# Side-chain changes in a minibinder against a bacterial anti-sigma factor antagonist

Target sequence: MQIQDRKVDDILVVQPLEKRIDASVATEFKGKMVDWINTGSTRIVLDLSNVDFIDSSGLGAIVSSLKTIGNNGDLVISGIKETVMSLFRLTRMNRVFQIFSSEQEAIQALSKR

Starting binder sequence: SSSSERMVKMAQQMIDLDKEIITNLREIIRELEESGDGNEEEIEELEEVIKEQEAQIPYFERLAEYYRRQQ

In silico complex, binder last:
């Protein structure tokens, strides 16, 4: 699974380069998120701007990453496409995650906290 | 696999996802409760999401049963 990651101050920006986050990659994605969180990167922007499709395994991995952070940080989402947003609305995850239209807005929001 | 079989699979996938979301959100709520005061609004919002996911499960269970009987 191809993922770009970068730091802006203490914020980790994670950008999957895959068009799909599905069962074929969900375990690897969750594993990378857990590793980052456990090594101290607990304020995360997940940039989904390259992602056209997420299945139930992919969304489960994203929710599990939020649970791993718990009360010790923040996970916010940016750049979500309408196909993926429809799954978020169906599962009410648009009420659980803060979602921003751009990486820059998400980074600014986390910087004010 | 038939059209009915695909509908059963979709319904089961939604049930499994709803259960996974509920489990993870309950753990988040427990951590917020353990961290003390100031989290009441966030906990209430998460509890509302859980309630909505719990309501979806019997709907998808009935949908799966309906299409199983179409085979």
């Amino acid at each position: 699974m191809q993922i770009q990651d970068r730091k802006v101050d203490d914020i980790l920006v994670v950008q999957p380069l895959e068009k799909r986050i599905d069962a074929s990659v969900a375990t690897e994605f969750k594993g990378k998120m857990v590793d980052w969180i456990n090594t101290g990167s607990t304020r995360i922007v997940l940039d989904l701007s390259n992602v056209d499709f997420i299945d139930s395994s992919g969304l489960g991995a994203i929710v599990s990453s939020l649970k791993t952070i718990g009360n010790n940080g923040d996970l916010v989402i940016s750049g979500i496409k309408e196909t993926v947003m429809s799954l978020f609305r169906l599962t009410r995850m648009n009420r659980v995650f803060q979602i921003f239209s751009s990486e820059q807005e998400a980074i600014q929001a986390l910087s004010k906290r | 696999s038939s059209s009915s079989e695909r509908m059963v699979k979709m319904a089961q996938q939604m049930i499994d996802l709803d259960k996974e979301i509920i489990t993870n959100l309950r753990e988040i709520i427990r951590e917020l409760e353990e961290s003390g005061d100031g989290n009441e609004e966030e906990i209430e919002e998460l509890e509302e999401v859980i309630k909505e996911q719990e309501a979806q499960i019997p709907y998808f269970e009935r949908l799966a049963e309906y299409y199983r009987r179409q085979q």

The site on the anti-sigma factor antagonist is mostly helical. It combines nonpolar residues, including Leu59, Val63, Leu66, Leu90, Met93 and Val96, with polar ones such as Ser56, Lys67, Asn71, Thr91, Arg92 and Arg95. The 71-residue binder meets it with two helices. All structures and outcomes here are computational predictions, untested by experiment.

Each design changes the incumbent, the best binder so far, and is compared with it.

## N24H+E31A

In the binder's first helix, Asn24 lies against target Val63 and Lys67, while Glu31 grazes Lys67, Gly70 and Asn71. The design scores below the starting binder, which remains the incumbent. It cannot be placed reliably on the target. Histidine may be too bulky at position 24, but the two changes cannot be separated.

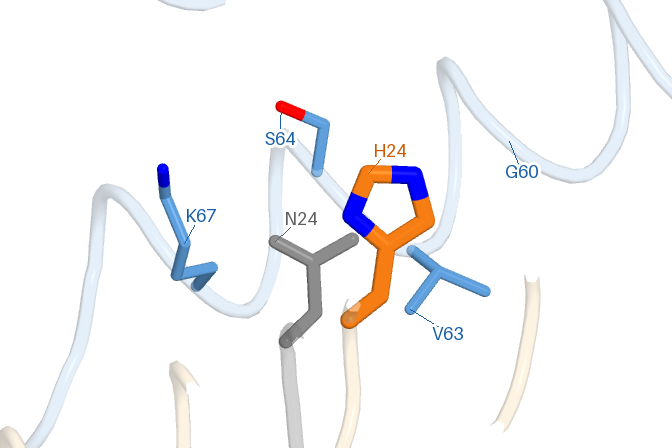
N24H near target Gly60, Val63, Ser64 and Lys67, with the old side chain gray, the new one orange and target residues blue. Only one of the repeated predictions is pictured each time, with dashes for its possible hydrogen bonds; the text follows the consensus of the predictions, so the two can differ.

## I28M

Binder Ile28, in the first helix, rests against target Leu66 and Lys67. Methionine is predicted to improve binding and is carried forward. It keeps the same partners, so its flexible, unbranched chain may simply fit better against the leucine and the lysine's hydrocarbon stem.

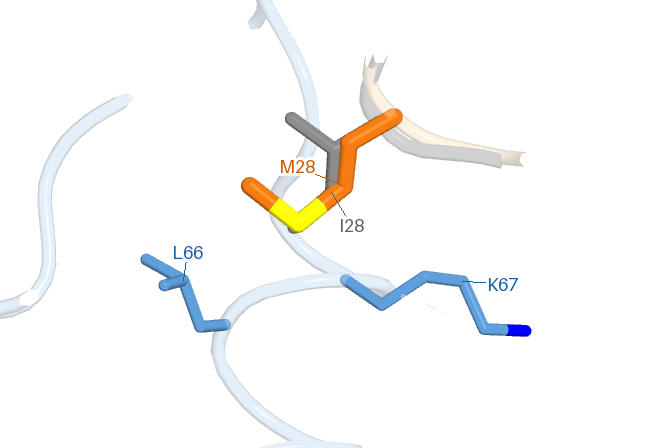
I28M beside target Leu66 and Lys67.

## L17Q

Leu17, in the binder's first helix, contacts target Ser56 and Thr91. Glutamine brings a large predicted loss and is discarded. No dependable binding arrangement emerges, perhaps because a polar amide is costly to bury where leucine fits.

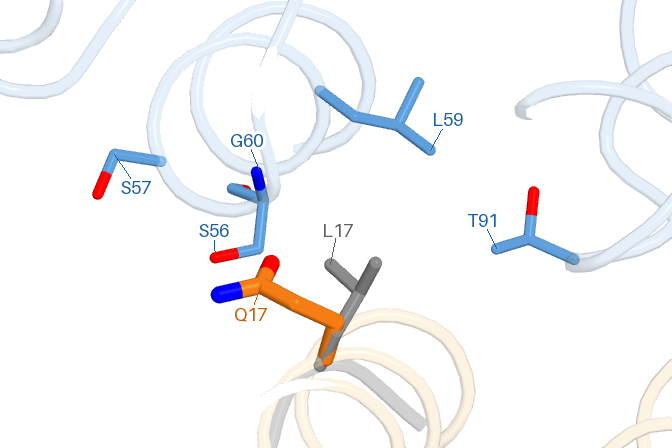
L17Q laid onto the earlier design's pose, near target Ser56, Leu59, Gly60 and Thr91.

## E20H+N24D

On the first helix, binder Glu20 only brushes target Gly60, and Asn24 contacts Val63 and Lys67. The pair scores above the incumbent, and both changes are kept. His20 settles against Gly60 and hydrogen-bonds to Ser64. Asp24 retains the asparagine's contacts, adding a hydrogen bond to Ser64 and a salt bridge to Lys67. Either change, or both, could account for the gain.

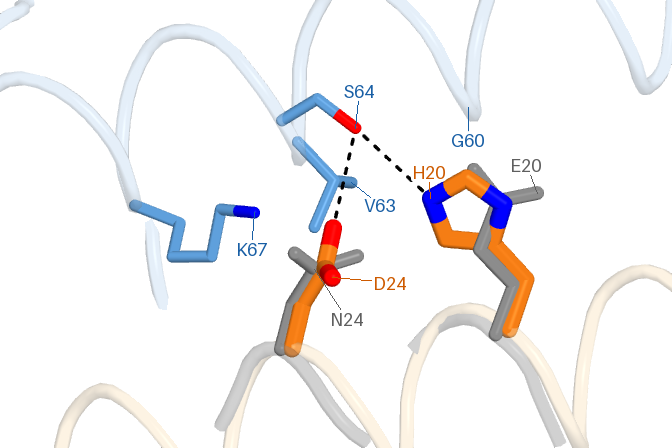
E20H+N24D with target Gly60, Val63, Ser64 and Lys67.

## M28E+E31Q

Binder Met28 lies against target Leu66 and Lys67, and Glu31, a turn further along, against Gly70 and Asn71. The predicted effect is strongly negative, and neither change is kept. The binder's placement becomes uncertain. A charge beside Leu66 is a plausible cause, although M28E is not tested alone.

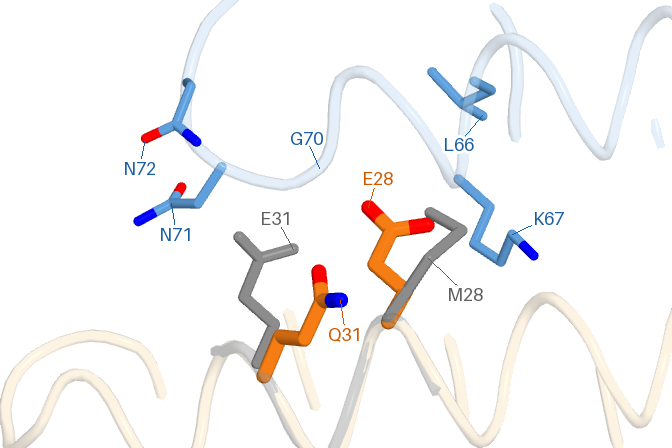
M28E+E31Q laid onto the earlier design's pose, near target Leu66, Lys67, Gly70 and Asn71.

## Q56L

Gln56, in the binder's second helix, hydrogen-bonds to the backbone of target Leu90. With leucine, the design scores far below the incumbent and is dropped. The new side chain cannot form that bond and makes only glancing contact with Leu90, suggesting that glutamine's particular shape and polarity suit this spot.

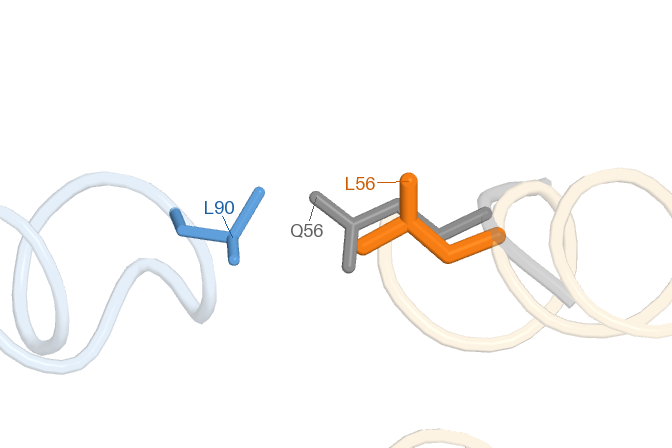
Q56L beside target Leu90.

## L17T

Binder Leu17, which touches target Ser56 and Thr91, now becomes threonine. This is predicted to impair binding severely, so leucine stays. Thr17 contacts only Ser56. Binder Met14 loses Leu90 and His20 loses Gly60 and Ser64, while Ile21 gains Leu59 and Gly60 and the Glu31 backbone bonds to Asn71. Together with L17Q, this suggests a need for a sizeable nonpolar side chain.

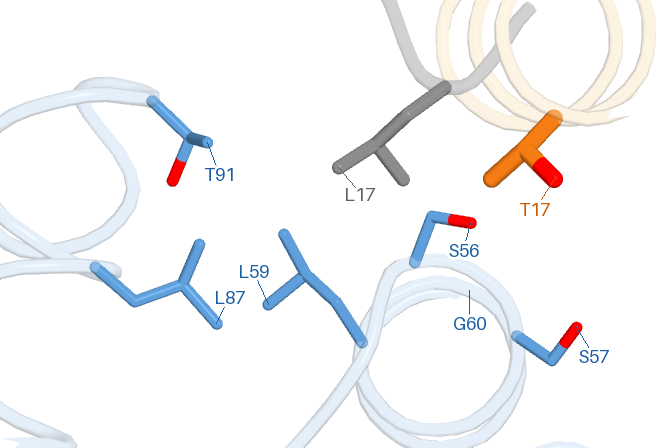
L17T among target Ser56, Leu59, Gly60, Leu87 and Thr91.

## Q13D

Gln13, in the binder's first helix, sits at the edge of the interface, just reaching target Ser56. Aspartate gives a predicted gain and joins the incumbent. Its contact with Ser56 is equally marginal, so the contacts do not explain the result.

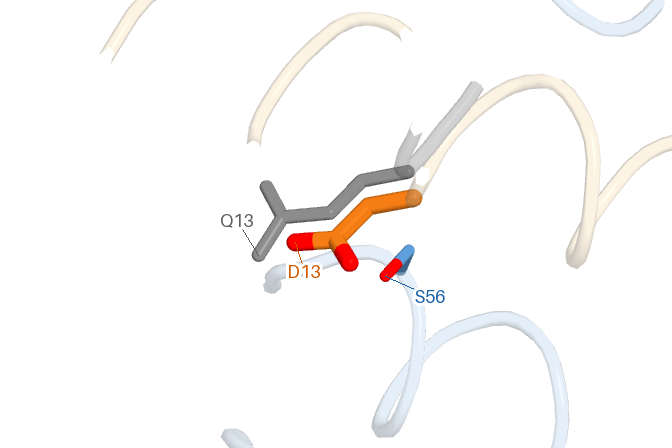
Q13D near target Ser56.

## R26K

Binder Arg26, also in the first helix, has no lasting contact with the target. Lysine scores about level with the incumbent and is not adopted. It likewise stays clear of the target and preserves the positive charge, which probably explains the neutral result.

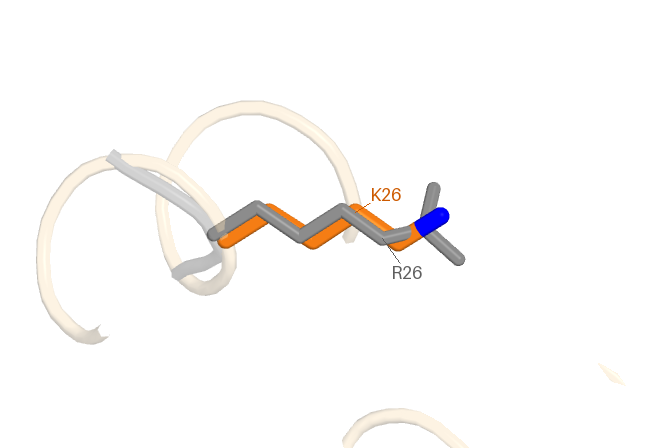
R26K, with no target residue close enough to be drawn.

## L25F

Leu25, in the binder's first helix, lightly touches target Met93 and Val96. The predicted effect of phenylalanine is negative, and leucine is retained. The ring engages both residues more fully, and binder Leu17 gains Leu59. However, Ile21 loses Thr91, Asp24 its bond to Ser64, and Glu31 its bond to the Asn71 backbone. The added bulk may shift the helix at its neighbors' expense.

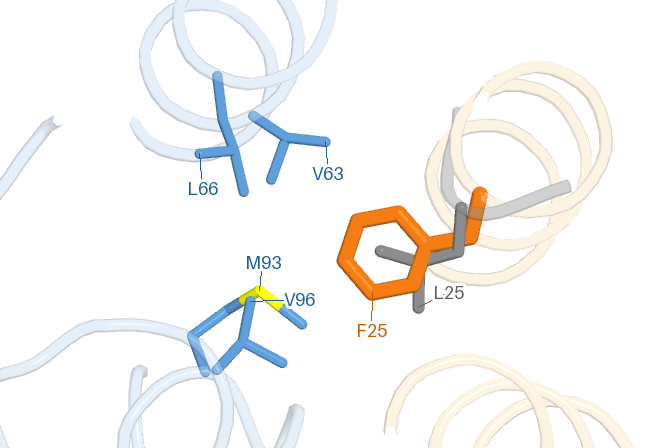
L25F with target Val63, Leu66, Met93 and Val96.

## I21R

Binder Ile21, in the first helix, nestles among target Val63, Thr91 and Met93. Arginine scores far below the incumbent and is rejected. The prediction yields no trustworthy placement, probably because this largely nonpolar hollow cannot accommodate a long, charged side chain.

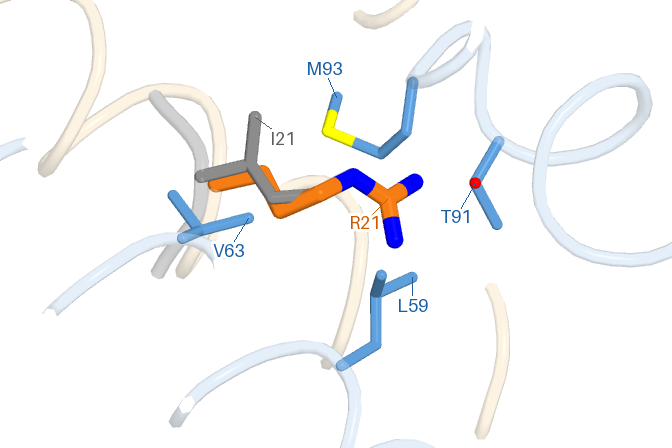
I21R among target Leu59, Val63, Thr91 and Met93.

## S35D

Ser35, near the end of the binder's first helix, hydrogen-bonds to target Asn71. Aspartate leaves predicted binding essentially unchanged and is not carried forward. It also bonds to Asn71, so either small polar residue appears adequate here.

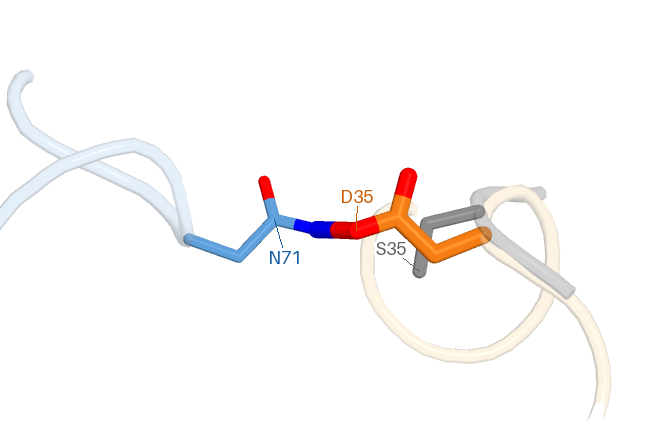
S35D beside target Asn71.

## Q56R

Binder Gln56, bonded to the backbone of target Leu90, is now replaced by arginine. A large predicted loss follows, and glutamine stays. Arg56 keeps the hydrogen bond and also lies against Leu90, so the contacts do not account for the loss. That bond alone is evidently insufficient. The added length, or positive charge near target Arg92, may be unfavorable.

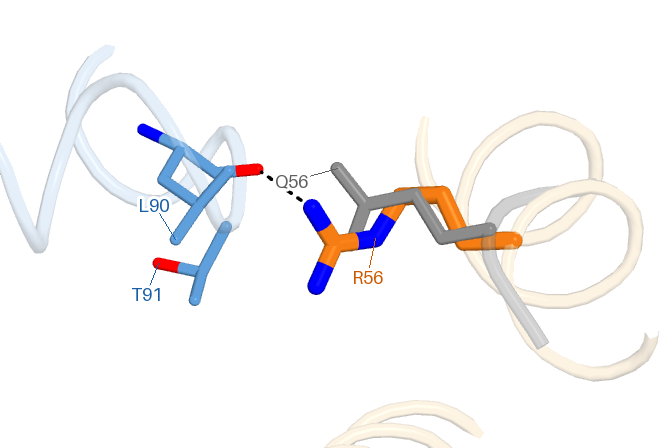
Q56R with target Leu90 and Thr91.

## V49I

Val49, in the binder's second helix, contacts target Arg95 and Val96. The predicted effect of isoleucine is neutral, and valine is kept. Ile49 touches only Arg95. Binder Gln53 and Gln56 gain hydrogen bonds to Arg92, while Gln56 releases the Leu90 backbone and Ile21 loses Val63. These shifts may roughly cancel.

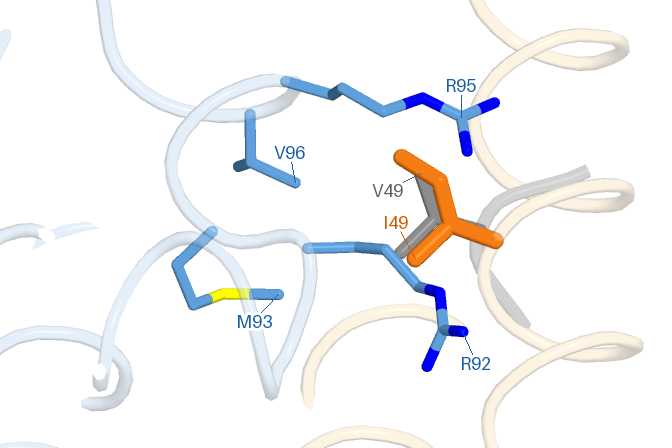
V49I with target Arg92, Met93, Arg95 and Val96.

## Q53N

In the incumbent, Gln53 of the second helix leans on target Thr91 without the backbone hydrogen bond it makes in the starting design. Asparagine is predicted to improve binding greatly and is adopted. Asn53 bonds to the Thr91 backbone, while binder Leu17 gains Leu59, Val49 gains Arg92, and the Glu31 backbone bonds to Asn71. The shorter side chain probably positions its amide better and lets both helices seat more closely.

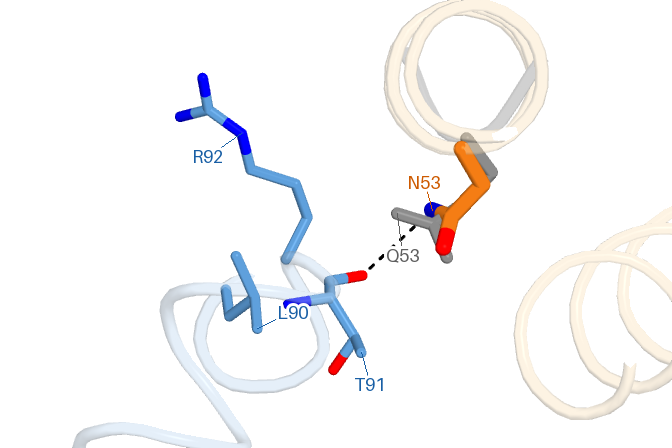
Q53N with target Leu90, Thr91 and Arg92.

## I21V

Binder Ile21, in contact with target Val63, Thr91 and Met93, is shortened by one carbon. The design scores far below the incumbent, so isoleucine remains. Val21 reaches only Met93, and at target Asn71 a bond from binder Ser35 replaces the one from the Glu31 backbone. Considered with I21R, this suggests the hollow needs a side chain that is both nonpolar and large enough to fill it.

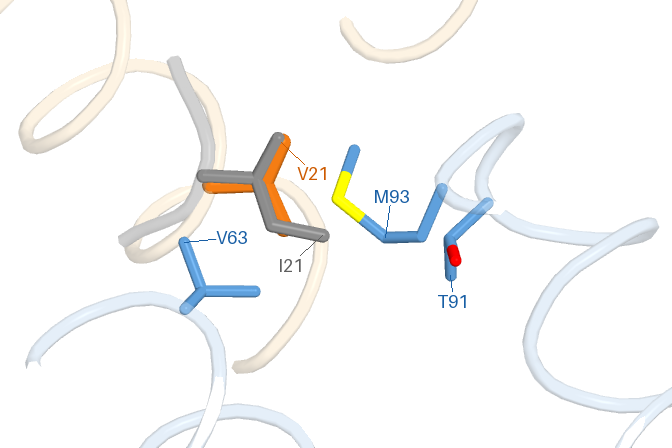
I21V among target Val63, Thr91 and Met93.

## L46E

Leu46, in the binder's second helix, touches target Val96. Glutamate makes little difference to predicted binding and is not kept. It has no persistent target contact, while binder Glu27 gains a salt bridge to Lys67 and Glu31 meets Gly70. The leucine's contact may be minor, or its loss may be offset by these additions.

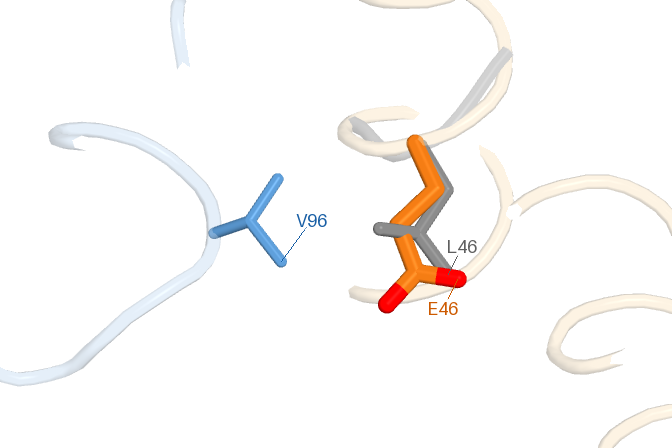
L46E near target Val96.

## E31R

Binder Glu31 hydrogen-bonds with target Asn71, both through its own backbone and to that of the asparagine. Arginine scores on a par with the incumbent, which is retained. Arg31 bonds to the Lys67 backbone instead. Tolerance of this charge reversal suggests that the position can accept different polar arrangements.

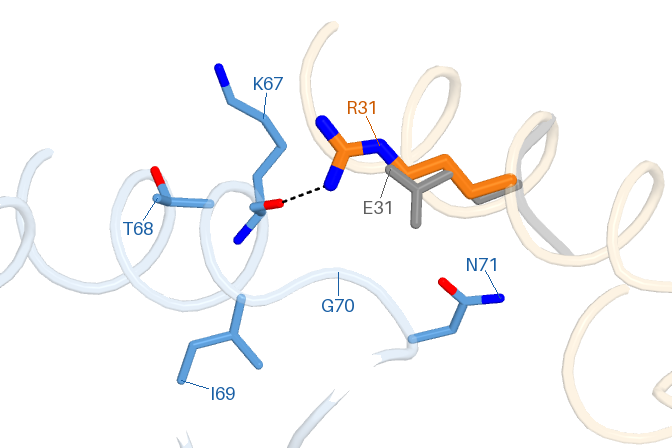
E31R with target Lys67, Gly70 and Asn71.

## Q13D+E20H+N24D+I28M+Q53N

The best design carries these five changes. It scores far above the starting binder, and its interface is predicted with confidence.

Final binder sequence: SSSSERMVKMAQDMIDLDKHIITDLREMIRELEESGDGNEEEIEELEEVIKENEAQIPYFERLAEYYRRQQ

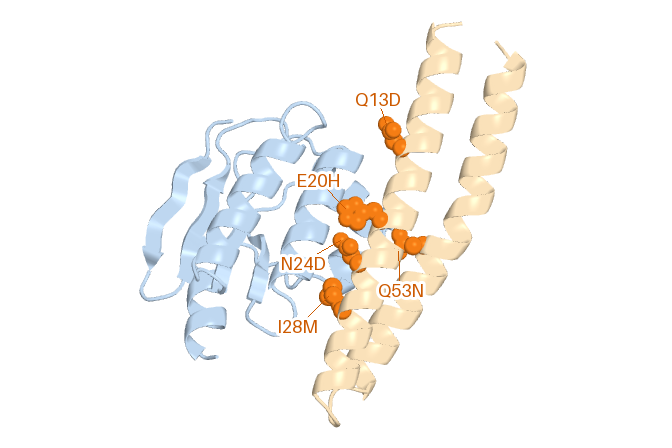
The whole final complex, with the target pale blue, the binder pale orange and side chains that differ from the start shown as orange spheres.

## What the predictions favor at this site

The predictions favor a closely fitted nonpolar core on the binder's first helix: Leu17 against target Ser56, Leu59 and Thr91, Ile21 among Val63, Thr91 and Met93, and Met28 against Leu66 and Lys67. Polar or smaller replacements at positions 17 and 21 are best avoided, as are phenylalanine at 25 and probably glutamate at 28.

Beside this core, binder His20 and Asp24 are favored as a pair, facing target Gly60, Ser64 and Lys67. Asp13 is also preferred, for reasons the contacts leave open.

On the second helix, amide side chains are favored. Binder Asn53, bonded to the target's Thr91 backbone, gives the clearest predicted gain. Gln56 is strongly preferred to leucine or arginine, although its bond to Leu90 is not among the final contacts. Binder Glu45, Glu48 and Glu52 form salt bridges with target Arg95 or Arg92, but their importance is untested. Binder positions 26, 31, 35, 46 and 49 tolerate the single changes tried, with no clear predicted benefit.